Biochemist: The target is a fibroblast growth factor receptor-like protein from Ptychodera flava: MRSLTDNENIVSCLKELTTEVPLRFVQEYCHYGNLKSYLKKLDREATEMRELLLFSLDCAKGMCFLAEMQCVHRQLSARVVMVDGQKTCKISELGFSTAVMDQETYERMNKGTLPIRWMALESIDECLYTSATDVWSYGILLWEIFSFGINPYRGMNLKDVVSNVQQGYRLPMPNKCPEDVYSIMQKCWQEDPSCRPTFYDLVELLETSDTSTAGIQRLT

The starting nanobody, numbered sequentially, is: EVQLVESGGGLVQAGDSLRLSCTASGRTGGIGLLAWFRQAPGKEREFVSVIKRYSRITDYADSVRGRFSISADSAKNTVYLQMNSLKPEDTAVYYCAVGRFPPGVDERSPASYDHWGQGTQVTVSS

Backbone model:
Amino acid sequence: MRSLTDNENIVSCLKELTTEVPLRFVQEYCHYGNLKSYLKKLDREATEMRELLLFSLDCAKGMCFLAEMQCVHRQLSARVVMVDGQKTCKISELGFSTAVMDQETYERMNKGTLPIRWMALESIDECLYTSATDVWSYGILLWEIFSFGINPYRGMNLKDVVSNVQQGYRLPMPNKCPEDVYSIMQKCWQEDPSCRPTFYDLVELLETSDTSTAGIQRLT
Amino acid sequence: EVQLVESGGGLVQAGDSLRLSCTASGRTGGIGLLAWFRQAPGKEREFVSVIKRYSRITDYADSVRGRFSISADSAKNTVYLQMNSLKPEDTAVYYCAVGRFPPGVDERSPASYDHWGQGTQVTVSS
Repeated sequence: MRSLTDNENIVSCLKELTTEVPLRFVQEYCHYGNLKSYLKKLDREATEMRELLLFSLDCAKGMCFLAEMQCVHRQLSARVVMVDGQKTCKISELGFSTAVMDQETYERMNKGTLPIRWMALESIDECLYTSATDVWSYGILLWEIFSFGINPYRGMNLKDVVSNVQQGYRLPMPNKCPEDVYSIMQKCWQEDPSCRPTFYDLVELLETSDTSTAGIQRLT
Repeated sequence: EVQLVESGGGLVQAGDSLRLSCTASGRTGGIGLLAWFRQAPGKEREFVSVIKRYSRITDYADSVRGRFSISADSAKNTVYLQMNSLKPEDTAVYYCAVGRFPPGVDERSPASYDHWGQGTQVTVSS
């Protein structure tokens, strides 16, 4: 566990209390709690797109670290991202990752409680988990960030979510979301996993996302 | 987009040490691998060392393992190669290279690297 958390965008594991399921750890304190709750408290009118991009970038960098460790998170969402006192986003809940929990145990522990709304189609259909499935979940996380913590596919039950996404449905552009940011989300949700960006591509896309071009023109 | 500038090369005697530096500028967001390669006269470019950007995991060619050390300073966008116990066989042009880190990448292959520096000469005399 500790070697998996030696990065500024991962919640640090300070002490391992158990080595078997259920796993227990002492972790660093994150003053603002989880990102989903934090986003819901933001003033939509006063929040700059740059702040949302910084949250998004922090998360993408944390996921680069996990990819370098050959670790698939499997449960990435705004709820498992923590916000520290410096407003740095950090990936948490690594106990369900492929580096900590084998696939058989994961399936047993999450029977009936899988995070369907964040899952790539191949995870739903074939129980396949790769860095490309984490990229799909990151796209949903990006949508959550720019939607200020709204639940993905709100108003749809889980069967309808799966059926519609299998038929090509994707989440709509969030209100006031920059078009280039929405384009990044759409790249993450491509049906063919090999067509999705890597987390390194996502860091580059986010760093070159020029909200000053699209969002600063003051055309509206 | 990315520009790489090497420095620190020179002429030294066998047994000496040198420290190479490579500073990256421009659009560095997609970089996951930072590496050193070298090319001796009449030979093909060969892998020397690599460091992964976020985990800082390193690897070394067998010919330099234990003598060379790669490190990175993310605040300065700089990668270093500390070369100790230099041998005449280490004489080469040393190149800094950066690339993405996609799944299954061969970190030792020059084909895995998207951007290269101009090179710096290291000459080790007997």

Where do they meet?

Structural biologist: Mainly on target helices bearing Lys61, Cys64, Phe65, Glu68, Met69, Tyr200, Asp201, Val203 and Glu204, near loop residues Arg2 and Asn7. Structures and outcomes alike are computed, with each effect drawn from comparing predicted interfaces rather than from measurement. Each trial modifies the parent sequence, the best nanobody so far.

Biochemist: Does Gly29→Leu/Tyr54→Ser/Arg100→Leu push predicted affinity up or down?

Structural biologist: Down, with no reliable placement on the target. In the parent, Gly29's backbone hydrogen-bonds to target Glu207, and Arg100 forms salt bridges with target Asp201 and Glu204. The binder's Tyr54 lies against Lys61, Cys64, Phe65, Glu68 and Tyr200. Losing ring and charge together probably hurts.

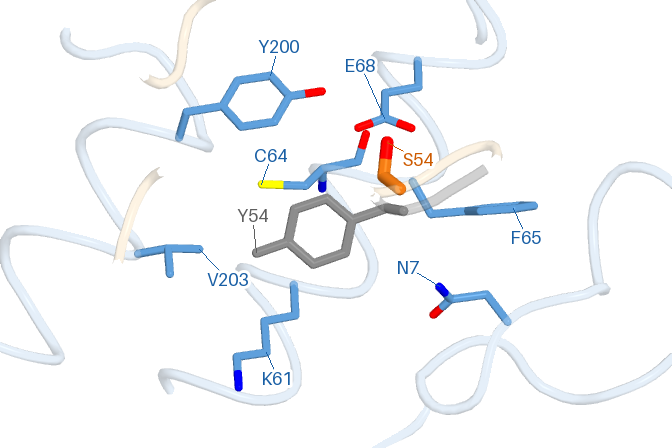
Tyr54→Ser overlaid on the parent pose near target Phe65 and Tyr200, with the old side chain gray, the new orange and target residues blue. These views use one predicted model apiece and draw its polar contacts as dashes; the text counts only contacts that most of the models share.

Biochemist: How does Arg27→Gly/Arg56→Gly change affinity?

Structural biologist: The prediction raises it, so this becomes the parent sequence. In CDR1, Gly27 gives up arginine's contact with target Thr208; in CDR2, position 56 only grazes target Glu68 either way. These contacts don't explain the gain.

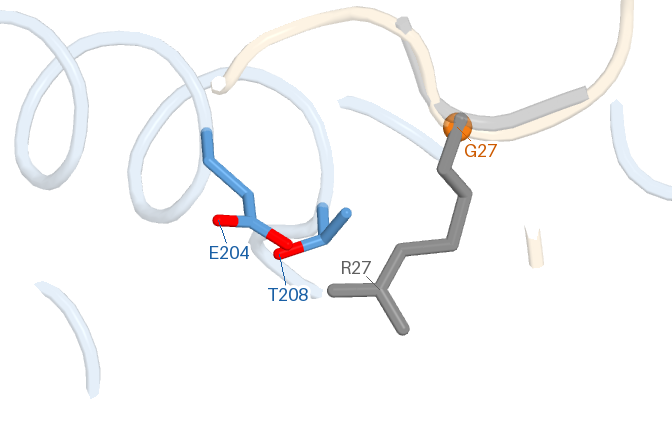
Arg27→Gly near target Glu204 and Thr208.

Biochemist: Does Arg53→Met/Ile57→Arg/Phe101→Arg outperform the parent?

Structural biologist: No, it is predicted to underperform badly, and its position becomes uncertain. Arg53 and Ile57 only brush the target, but Phe101 in CDR3 rests on target Glu68 and Tyr200, where arginine may replace a hydrophobic ring poorly.

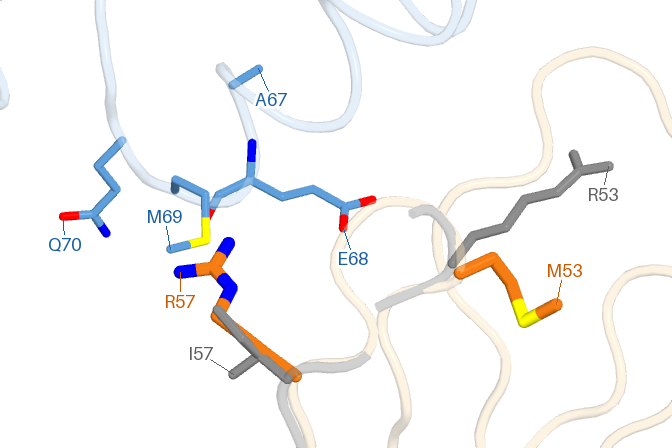
Ile57→Arg/Arg53→Met overlaid on the parent pose near target Glu68 and Met69.

Biochemist: After Ile31→Asn/Arg53→Met, does the nanobody bind more or less avidly?

Structural biologist: Much less avidly in the model, with no dependable pose. Ile31 skims target Tyr200 and Arg53 skims target Glu68, too little to explain this. They might support the loops' shapes.

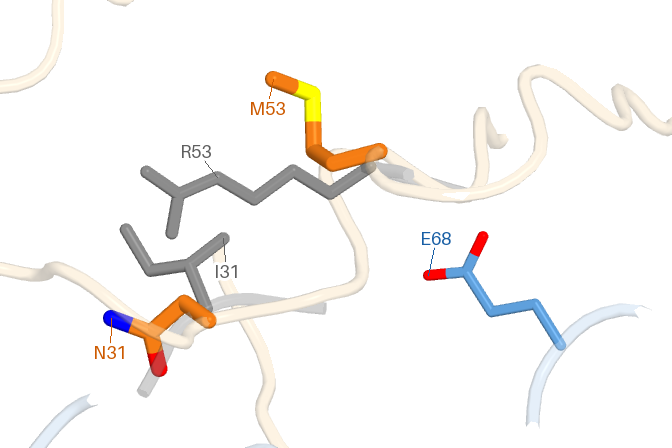
Arg53→Met/Ile31→Asn overlaid on the parent pose near target Glu68.

Biochemist: How does binding shift, if at all, with Ile31→Thr/Arg100→Leu?

Structural biologist: Predicted binding shifts far downward, and the placement is unresolved. Leucine cannot make Arg100's salt bridges to target Asp201 and Glu204, though shrinking Ile31 may also contribute.

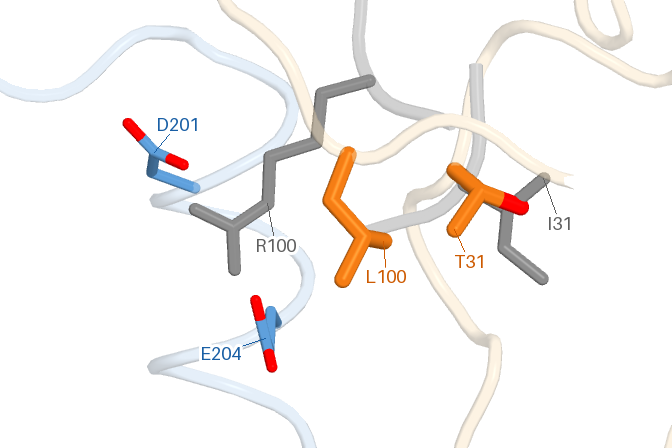
Arg100→Leu/Ile31→Thr overlaid on the parent pose near target Asp201 and Glu204.

Biochemist: Would Tyr54→Arg/Gly56→Asp move affinity up or down?

Structural biologist: Sharply down, by prediction, without a trustworthy pose. Besides its packing, the parent's Tyr54 makes backbone hydrogen bonds with target Asn7 and Glu68. Arginine probably fits that site poorly, while Asp56 would bring negative charge near Glu68.

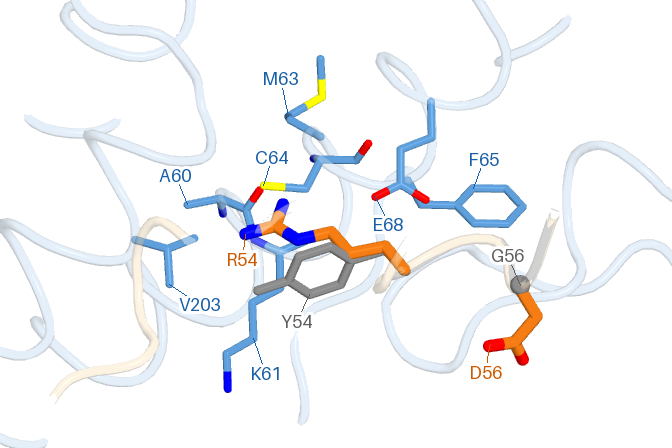
Tyr54→Arg/Gly56→Asp overlaid on the parent pose near target Lys61, Phe65 and Glu68.

Biochemist: What does Arg53→Ile/Phe101→Ile do to affinity?

Structural biologist: It lowers computed affinity greatly and leaves the docking uncertain. Branched isoleucine may not reach across target Glu68 and Tyr200 as Phe101 does, but Arg53, at the edge of Glu68, is also lost.

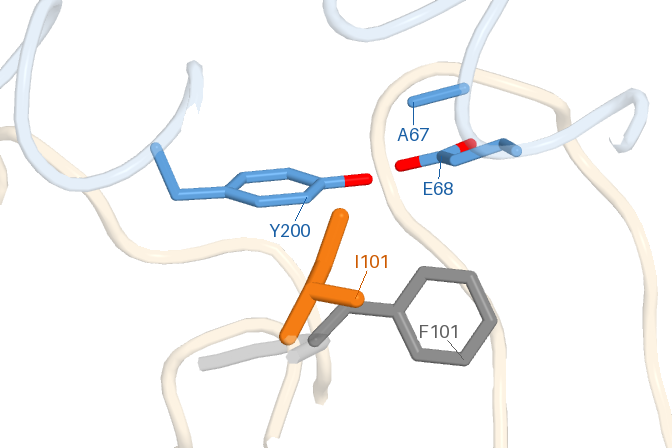
Phe101→Ile overlaid on the parent pose near target Glu68 and Tyr200.

Biochemist: Does Gly32→His/Tyr54→Arg beat the parent sequence?

Structural biologist: No, it falls far short in the prediction, with no convincing pose. Tyr54's ring is gone again, and histidine may crowd the spot where Gly32 grazes target Glu68 and Tyr200.

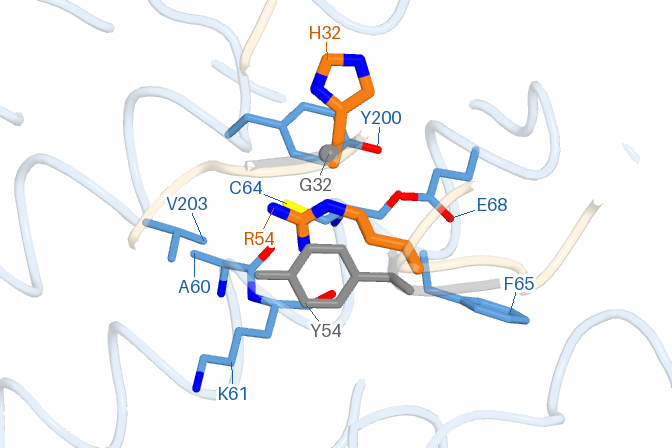
Tyr54→Arg/Gly32→His overlaid on the parent pose near target Phe65, Glu68 and Tyr200.

Biochemist: Is binding more or less avid after Gly30→Asn/Tyr54→Leu/Arg100→Lys?

Structural biologist: Far less avid, the model suggests, and it cannot place the nanobody reliably. Gly30 sits lightly against target Tyr200 and Glu204. Leucine retains hydrophobicity at 54 and lysine retains charge at 100, so shape may matter too, though the three effects are inseparable.

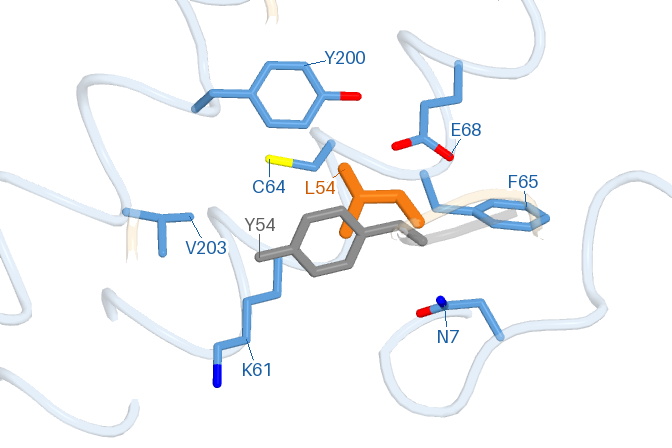
Tyr54→Leu overlaid on the parent pose near target Cys64, Phe65 and Tyr200.

Biochemist: Does binding shift with Gly30→Ala/Lys52→Leu/Phe101→Tyr?

Structural biologist: It shifts upward in the prediction, and all three substitutions carry forward. Ala30 packs against target Glu204, which glycine only brushed. Leu52 keeps lysine's contact with target Glu68, and Tyr101 still covers Glu68 and Tyr200. The added methyl at 30 may help, but nothing isolates it.

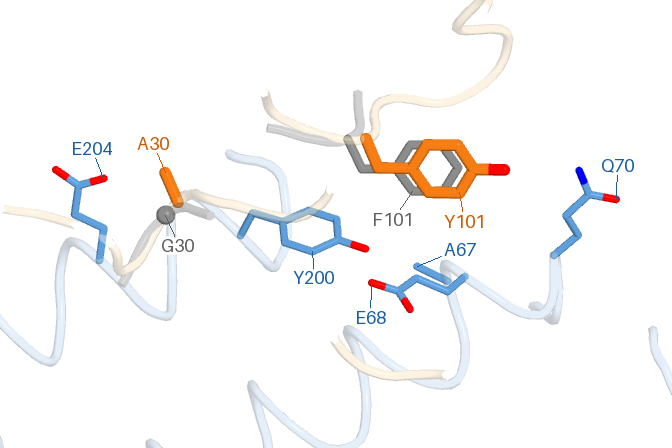
Phe101→Tyr/Gly30→Ala near target Glu68, Tyr200 and Glu204.

Biochemist: Does Thr28→Trp/Tyr101→Met send affinity up or down?

Structural biologist: Up, as modelled, giving a new parent sequence. Neither residue at 28 contacts the target consistently. Met101 preserves packing against target Glu68 and Tyr200, so a ring appears unnecessary there, and the binder's Ala30 now also meets Tyr200. Either substitution could be responsible.

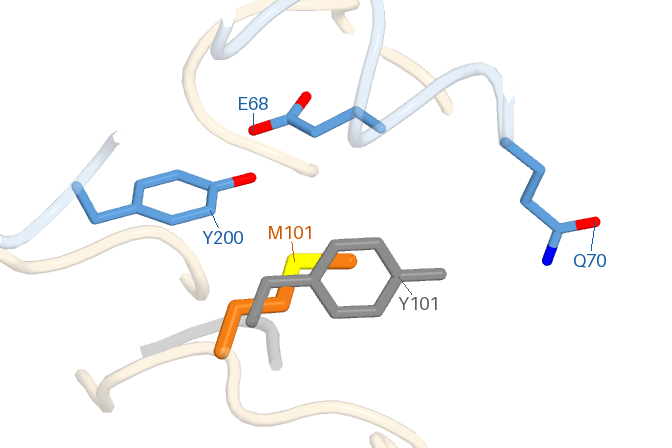
Tyr101→Met near target Glu68 and Tyr200.

Biochemist: How does Leu52→Asn/Tyr54→Phe/Ser55→Ala affect affinity?

Structural biologist: Predicted affinity drops steeply, and the pose becomes unreliable. The parent's Ser55 rests against target Phe65 and Glu68, hydrogen-bonds to Glu68, and makes backbone hydrogen bonds with Arg2 and Glu68. Removing its hydroxyl may be costly, but Tyr54 loses one too, and Leu52's packing on Glu68 is at stake.

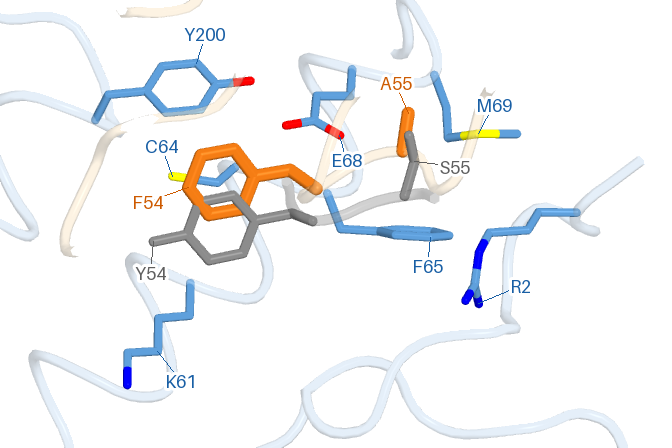
Tyr54→Phe/Ser55→Ala overlaid on the parent pose near target Arg2, Phe65 and Glu68.

Biochemist: Does Gly29→Tyr/Leu52→Gly outperform the parent?

Structural biologist: No, it is expected to bind far worse, with no settled placement. Glycine removes the side chain resting on target Glu68, while tyrosine may be too bulky where Gly29 skims target Tyr200, Val203 and Glu204.

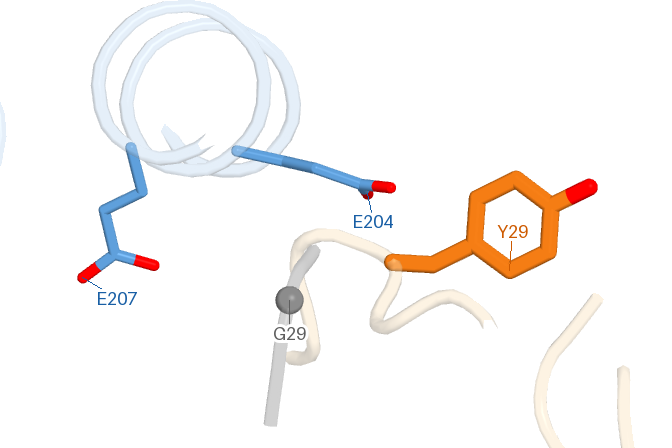
Gly29→Tyr near target Glu204 and Glu207.

Biochemist: After Gly32→Thr/Arg53→Ser/Ser55→Pro, is binding more or less avid?

Structural biologist: Much less avid in the prediction, and the docking is doubtful. Gly32 and Arg53 touch the target only lightly. Proline lacks Ser55's hydroxyl and backbone NH, so it could disrupt hydrogen bonding around target Glu68.

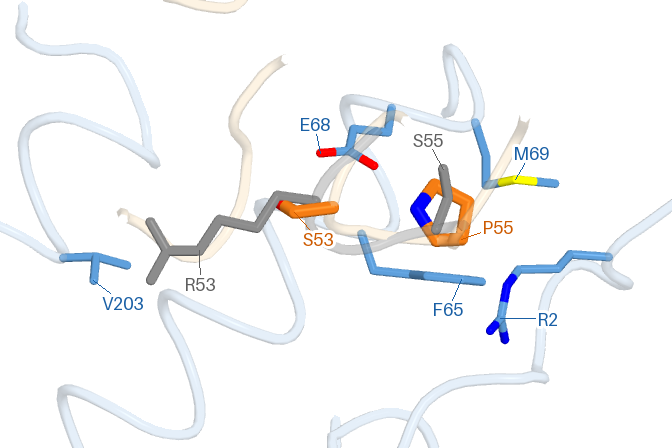
Ser55→Pro/Arg53→Ser overlaid on the parent pose near target Arg2, Phe65 and Glu68.

Biochemist: Which way, if any, does binding shift with Gly32→Tyr/Leu52→Trp?

Structural biologist: Far downward, as computed, with no credible pose. Gly32 and Leu52 both border target Glu68, and two large rings may overcrowd it.

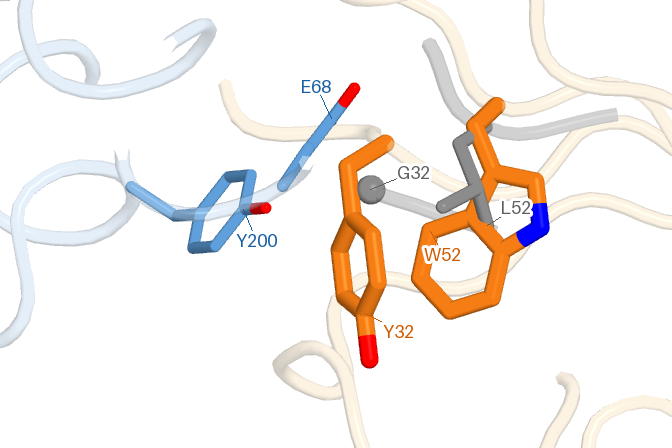
Gly32→Tyr/Leu52→Trp near target Glu68 and Tyr200.

Biochemist: Which design is best overall?

Structural biologist: The one carrying Arg27→Gly/Thr28→Trp/Gly30→Ala/Lys52→Leu/Arg56→Gly/Phe101→Met. It has a confidently modelled interface and is predicted to bind far better than the start: EVQLVESGGGLVQAGDSLRLSCTASGGWGAIGLLAWFRQAPGKEREFVSVILRYSGITDYADSVRGRFSISADSAKNTVYLQMNSLKPEDTAVYYCAVGRMPPGVDERSPASYDHWGQGTQVTVSS

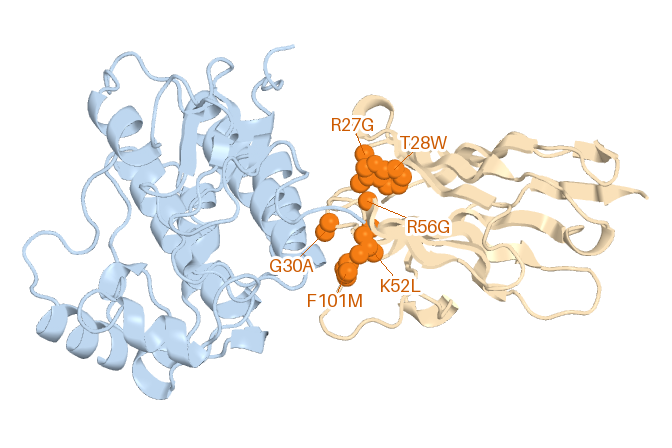
The final complex, with the target pale blue, the binder pale orange and side chains differing from the start as orange spheres.

Biochemist: So what does this target want?

Structural biologist: The predictions favor close packing around target Glu68 and Tyr200. On the binder, that means tyrosine at 54 across the helical surface, serine at 55 for hydrogen bonding, and arginine at 100 for a salt bridge to target Asp201. Around them, they favor small alanine at 30, mid-sized leucine at 52, and methionine or an aromatic at 101.

They disfavor replacing Tyr54, Ser55 or Arg100, enlarging Gly29 or Gly32, and altering Ile31 or Arg53 despite their faint contacts. Since substitutions always came in groups, each single-position preference remains an inference.